The target is 30S ribosomal protein S17 from Candidatus Micrarchaeota.

Target sequence: MINLECNDPKCPIHGNLKTRGAEFEGIVVSTKAAKTAIIKREYTIFLHKYERSLRKTSKIHAYSPECMNIKTGDKVLIAGCRKVSKTKAFVVMKKVSGD

Starting minibinder: GHHSEREERNRRRFRELRRELERLYRRYVREFEDDDWAQAMFEMIYQITLDFMAELPDPEDMEQVMAWARRQFEAVAAA

Computed backbone of the complex, before any changes:
Amino acid sequence: MINLECNDPKCPIHGNLKTRGAEFEGIVVSTKAAKTAIIKREYTIFLHKYERSLRKTSKIHAYSPECMNIKTGDKVLIAGCRKVSKTKAFVVMKKVSGD
Amino acid sequence: GHHSEREERNRRRFRELRRELERLYRRYVREFEDDDWAQAMFEMIYQITLDFMAELPDPEDMEQVMAWARRQFEAVAAA
Repeated sequence: MINLECNDPKCPIHGNLKTRGAEFEGIVVSTKAAKTAIIKREYTIFLHKYERSLRKTSKIHAYSPECMNIKTGDKVLIAGCRKVSKTKAFVVMKKVSGD
Repeated sequence: GHHSEREERNRRRFRELRRELERLYRRYVREFEDDDWAQAMFEMIYQITLDFMAELPDPEDMEQVMAWARRQFEAVAAA
């Protein structure tokens, strides 16, 4: 396994990219484009009248530094950031263990 | 009939709530016109809120969704 040192200035851990807003979890659905992860985030609203939840998902385009080593199916932690490209205003913070 | 009047009242309420959501969304987008992250968040919140509303049978349930959406917009604006 090659251990690559991260010199990416846009890495929130090893570089200088500042994050904003609350962090949230999502599932990687695509890593087709370089340094890009498409993340599925689930939203839940509790309906008091029915005492149950309604769930919806959305897809988020996130910058993924190569050091994160993200693959489709991984659970990841995401944060907001300044726009790093036309469609990316989020960044992958880390891979979340499968627990 | 009585069924028709209730259904029309509910349809009017749904349209009114969707318009309220759109006005809220447009206000935040205008206020944060130079903030690309906030713009992306507002649009995502707007779309997901419409998706929630589309599945609700009663206007009272949409009030909860509107309250949720307002809190999401406010949280983005504060960040």

All structures were predicted and every effect came from comparing modelled interfaces, so nothing here was measured.

With the binder's Phe52 changed to Met and Trp68 to His, the first candidate was predicted to bind less tightly. Phe52, in helix 2, had nestled among the target's Tyr43, Ile45, Leu54, Arg55 and Lys56, while Trp68, in helix 3, also covered Tyr43 and Ile45. The variant could not be placed reliably on the target, so its contacts were unknown. The starting sequence remained the working design.

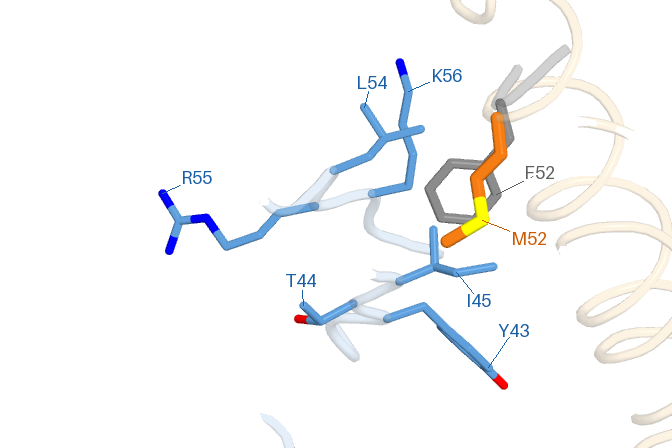
Binder Phe52 to Met, with the old side chain in gray, the new in orange, and target residues including Tyr43, Ile45 and Leu54 in blue. In every panel, a dashed line is a polar contact in that particular model; only those that persist from model to model count as bonds in the text.

The modelled interaction benefited when the next candidate combined Ala40 to Glu with Ala79 to Gln. At the binder's C-terminus, alanine had only grazed the target's Arg20 and Gly21, whereas the longer glutamine rested against Gly21 and hydrogen-bonded to the Ala22 backbone. Position 40, in helix 2, made little contact either way, and binder Asp61 gained a salt bridge to target Lys49. The new hydrogen bond may have helped, but neither substitution was tested alone. Both entered the working design.

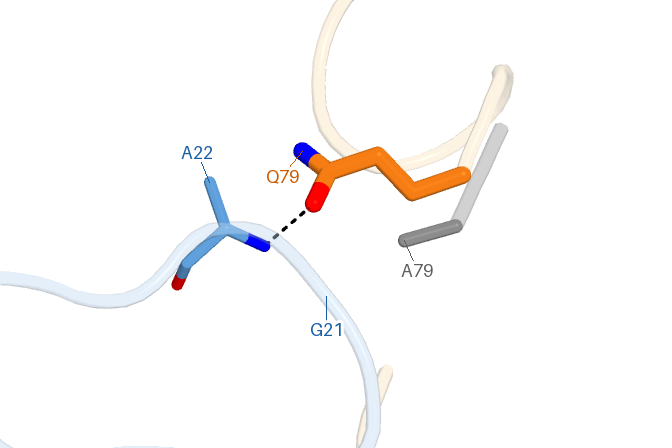
Binder Ala79 to Gln, beside target Gly21 and Ala22.

For the candidate carrying Glu40 to Thr and Trp68 to Met, predicted binding was worse. Thr40 remained marginal, and Met68 kept the contact with target Ile45 but not Tyr43. Binder Met44 also lost Tyr43, and binder Ile48 left the target's Lys56 and Thr57. Thinner packing may have outweighed hydrogen bonds gained elsewhere, and the pair was dropped.

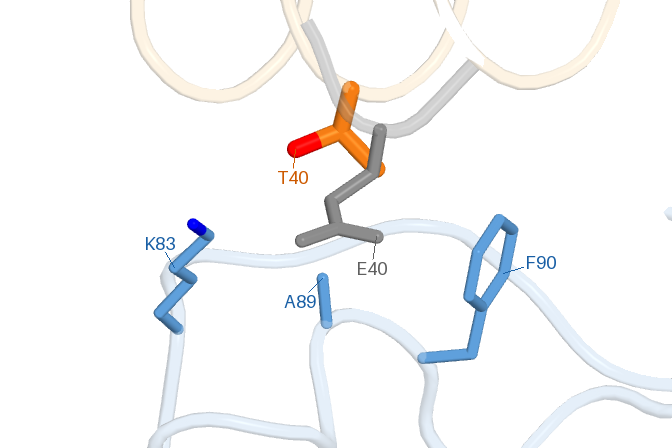
Binder Glu40 to Thr, near target Lys83, Ala89 and Phe90.

As a variant of the working design, Asp61 to Met was a stronger binder in the prediction. This helix 3 aspartate had formed a salt bridge with target Lys49 and a hydrogen bond with Tyr50. Methionine gave up both and lay against the target's Leu47 and Tyr50, suggesting that nonpolar cover was worth more here than those polar links. It was carried forward.

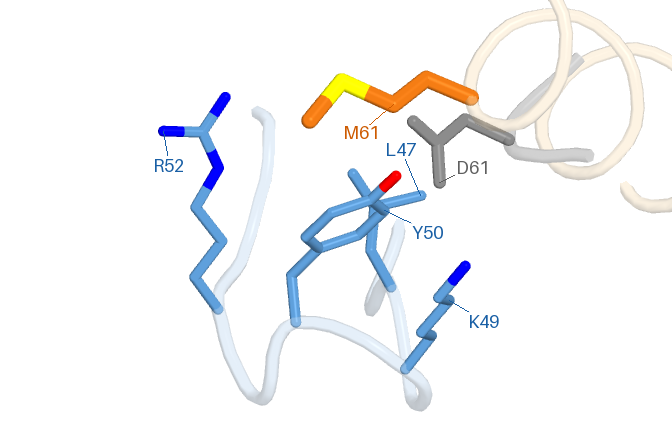
Binder Asp61 to Met, with target Leu47, Lys49, Tyr50 and Arg52.

Judged against the working design, the computed hold of a Trp68 to His candidate was far looser. The smaller, more polar ring reached target Ile45 but no longer Tyr43. Nearby, binder Gln64 lost target Leu47 and binder Val65 lost Ile45, so the broad tryptophan ring probably helped seat this stretch of helix 3. Trp68 stayed.

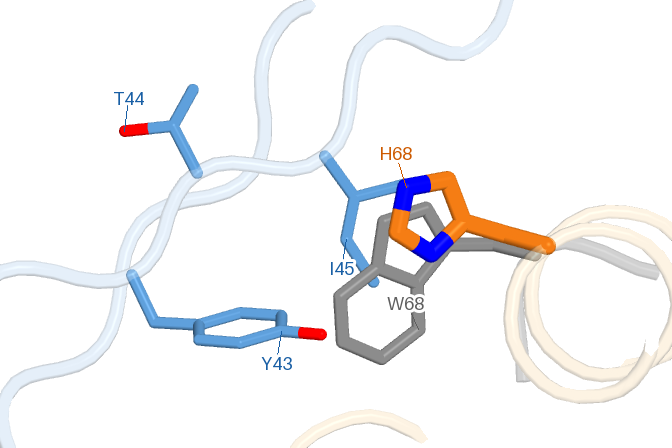
Binder Trp68 to His, against target Tyr43, Thr44 and Ile45.

Incorporating Thr49 to Ser reduced predicted affinity. Neither residue at this helix 2 position touched the target consistently, and the binder even gained contacts elsewhere, with target Thr44 and Lys56. The contacts did not explain the result, and threonine was retained.

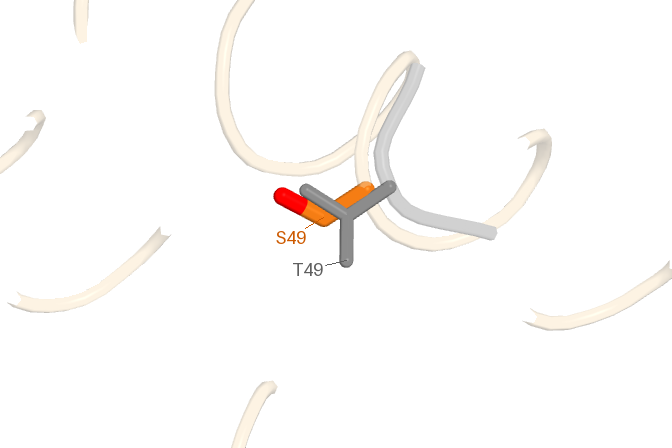
Binder Thr49 to Ser, with no target residue close enough to draw.

With Phe52 to Met and Trp68 to His applied to the updated working design, the binder was expected to bind much less tightly. No dependable bound arrangement emerged, plausibly because both large aromatic side chains over the target's Tyr43 and Ile45 had been replaced. Neither substitution was kept.

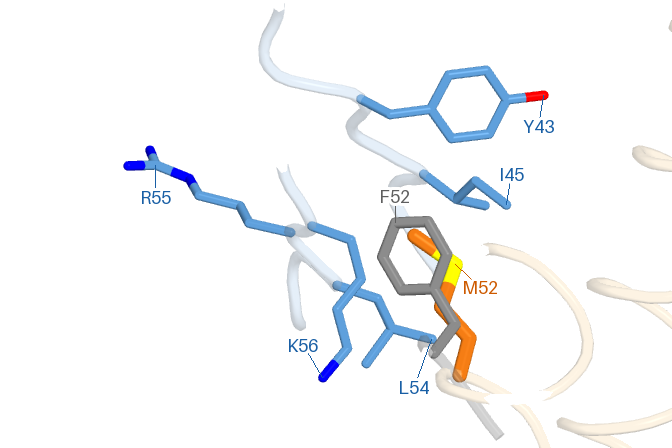
Binder Phe52 to Met, among target Tyr43, Ile45, Leu54, Arg55 and Lys56.

The predicted interaction suffered greatly when Phe52 to Met was paired with Gln64 to Phe. Gln64, in helix 3, had leaned on target Leu47. A phenylalanine might seem a good partner for leucine, but the modelled complex was too uncertain to show what either new residue did. The candidate was set aside.

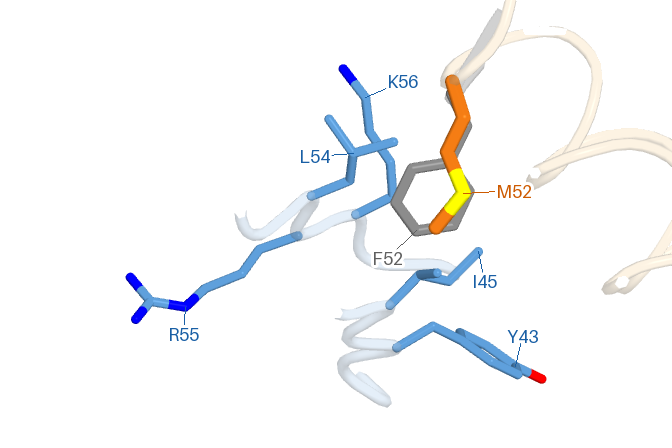
Binder Phe52 to Met, facing target Tyr43, Ile45 and Leu54 through Lys56.

For the candidate with Met41 to Asp and Val65 to Glu, computed binding was far worse. Met41, in helix 2, had touched target Phe90, and Val65, in helix 3, target Ile45. The variant had no trustworthy placement and was discarded. A likely reason is that carboxylates pay heavily to shed water and get little back from nonpolar partners.

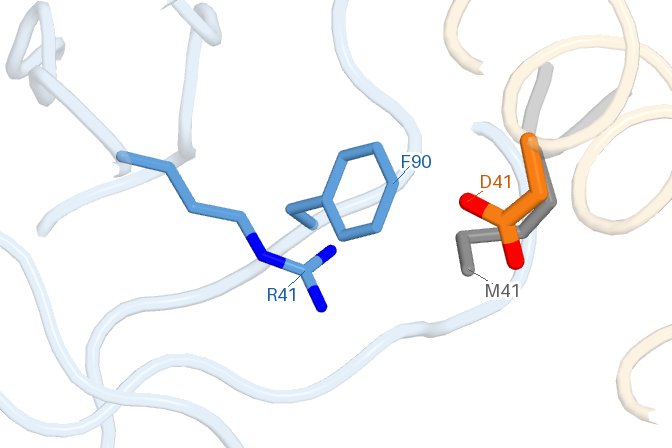
Binder Met41 to Asp, overlaid on the earlier design's pose near target Arg41 and Phe90.

The candidate combining Trp37 to Leu and Glu60 to Asp was predicted to be a stronger binder than the working design. In helix 2, Leu37 kept the target's Arg20 and Gly80, let go of Gly21, and picked up Cys81 and Ala89. In helix 3, the shorter Asp60 preserved the salt bridge to target Lys49 without packing against it. Compact leucine may have fitted this patch better, though its share of the gain could not be separated. Both substitutions were adopted.

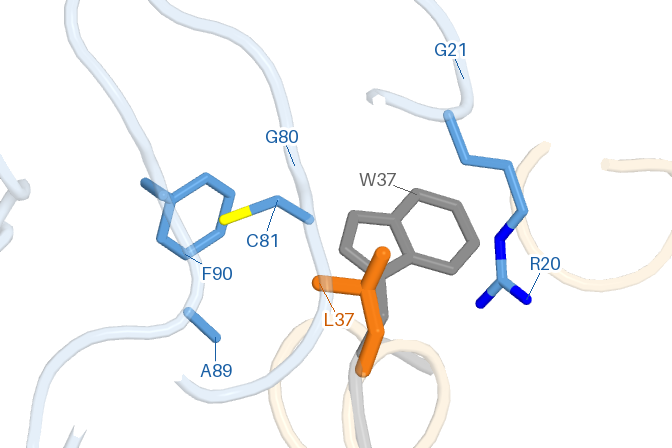
Binder Trp37 to Leu, with target residues including Arg20, Gly80, Cys81 and Ala89.

Against this new working design, Phe52 to Met with Gln64 to Phe gave a much looser modelled hold. Met52 kept most of the ring's partners but lost target Arg55. Phe64 spread across the target's Leu47, Lys49 and Tyr50, while binder Asp58 lost its hydrogen bond to Tyr50 and binder Asp60 its salt bridge to Lys49. The new ring may have crowded out those polar links. The pair was rejected.

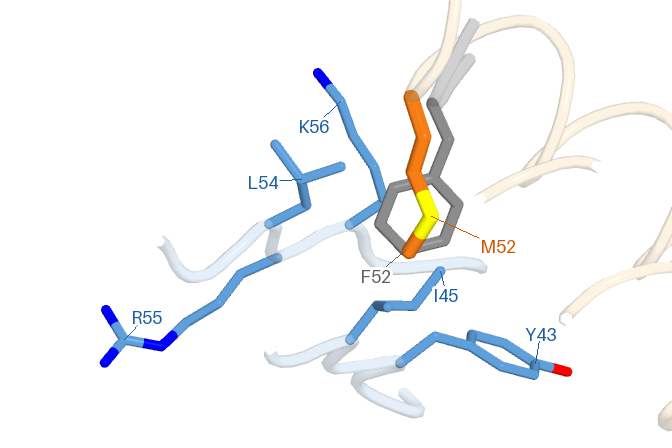
Binder Phe52 to Met, shown with target Tyr43, Ile45, Leu54, Arg55 and Lys56.

Incorporating Ile48 to Ala and Gln64 to Phe sharply reduced expected affinity. In helix 2, the small alanine still met target Tyr43 but fell short of Lys56. Phe64 again reached the target's Lys49 and Tyr50, and the same polar links from binder Asp58 and Asp60 vanished. That repetition cast suspicion on Phe64 without clearing Ala48, and neither was kept.

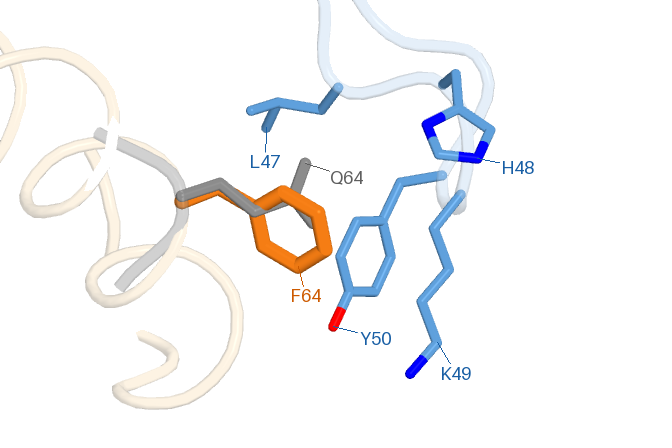
Binder Gln64 to Phe, beside target Leu47, His48, Lys49 and Tyr50.

With Leu37 to Trp and Trp68 to His, the binder was predicted to bind far less tightly. The restored tryptophan missed the target's Cys81 and Ala89, His68 lost target Tyr43, and binder Val65 came away from target Ile45. Given its earlier effect alone, His68 could have accounted for much of the drop. The working design stood.

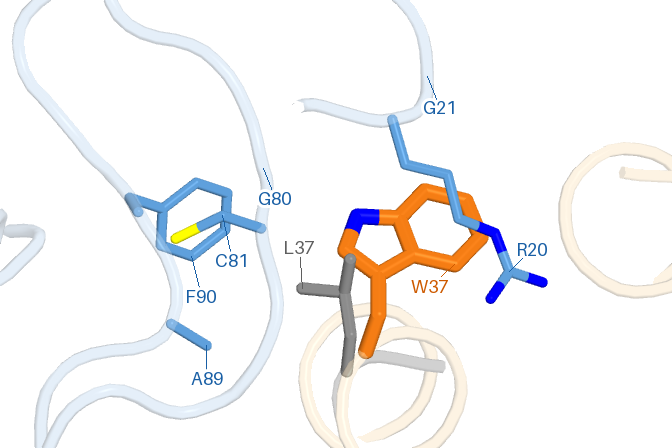
Binder Leu37 to Trp, near target residues including Arg20, Gly80, Cys81 and Ala89.

The computed interaction suffered badly in the candidate joining Gln64 to Phe with Trp68 to His. The original helix 3 residues had together covered the target's Tyr43, Ile45 and Leu47. Their replacements could not be located with any confidence, leaving no contacts to compare, and both were dropped.

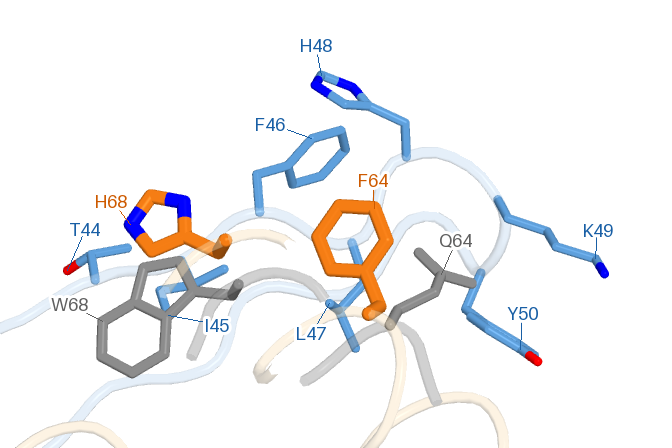
Binder Gln64 to Phe and Trp68 to His, along target Thr44 through Tyr50.

For Trp68 to His alone, now in the design containing Leu37 and Asp60, predicted binding was again far worse. Histidine lost target Tyr43, binder Gln64 lost target Leu47, and binder Asp60 no longer paired with target Lys49. As before, the disturbance seemed to spread along helix 3, and tryptophan was retained.

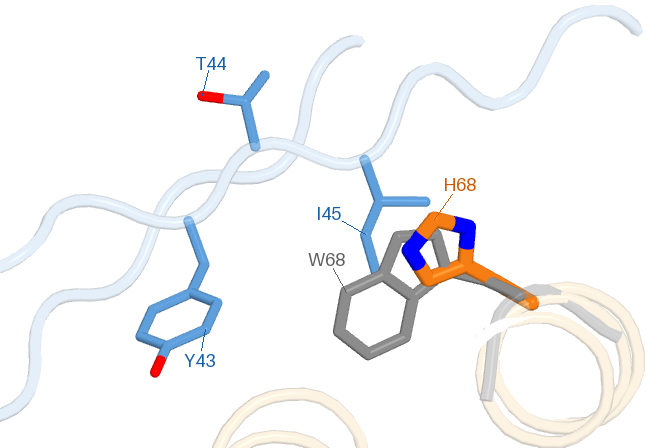
Binder Trp68 to His, next to target Tyr43, Thr44 and Ile45.

As a variant of the same working design, Phe52 to Met plus Trp68 to His was a much weaker binder in the prediction. Once more it found no reliable position on the target. The gains made elsewhere apparently could not make up for replacing these aromatics.

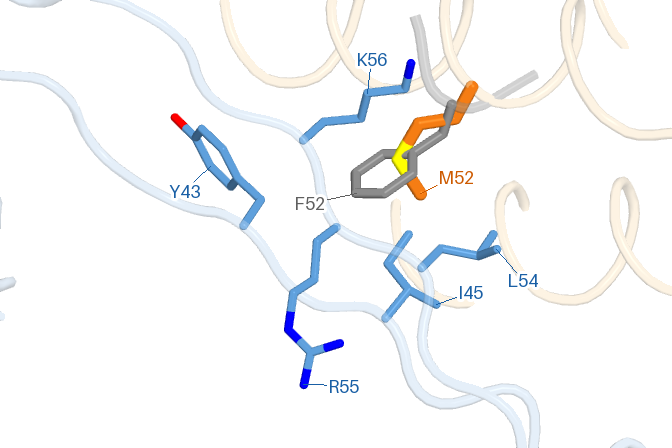
Binder Phe52 to Met, overlaid on the earlier design's pose with target Tyr43, Ile45 and Leu54 through Lys56.

The best design overall carried Trp37 to Leu, Ala40 to Glu, Glu60 to Asp, Asp61 to Met and Ala79 to Gln. Its interface was modelled with confidence, and its predicted binding was far better than the starting design's.

Final sequence: GHHSEREERNRRRFRELRRELERLYRRYVREFEDDDLAQEMFEMIYQITLDFMAELPDPDMMEQVMAWARRQFEAVAAQ

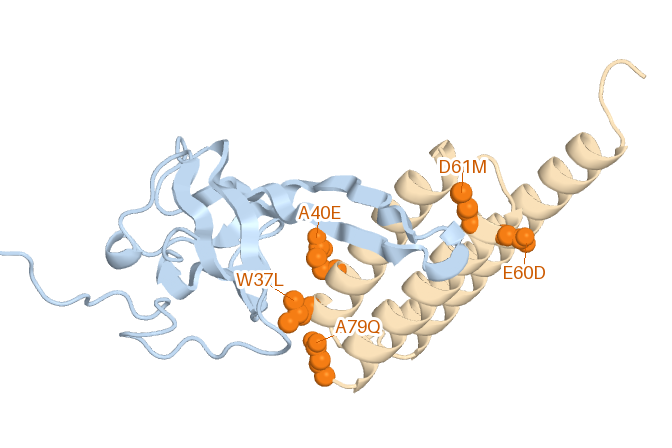
The final complex, with the target in pale blue, the binder in pale orange and the substituted side chains as orange spheres.

The predictions favor a binder that covers the target's Tyr43 and Ile45 with large aromatic side chains. The evidence is clearest for binder Trp68. Every candidate lacking Phe52 also fared worse, though each carried a second substitution. Around this center, the binder's nonpolar Met44, Ile48 and Val65 extend the packing, methionine is preferred over aspartate at position 61, and leucine appears to suit position 37.

At the edges, the favored design sets acidic residues against the target's basic ones: Asp35 with Arg20, Glu40 with Lys83, Glu55 with Lys56 and Asp60 with Lys49. It also keeps glutamines at binder positions 64 and 79. The predictions argue against histidine at 68 and serine at 49 and, from paired substitutions only, against phenylalanine at 64, alanine at 48 and acidic side chains at 41 and 65.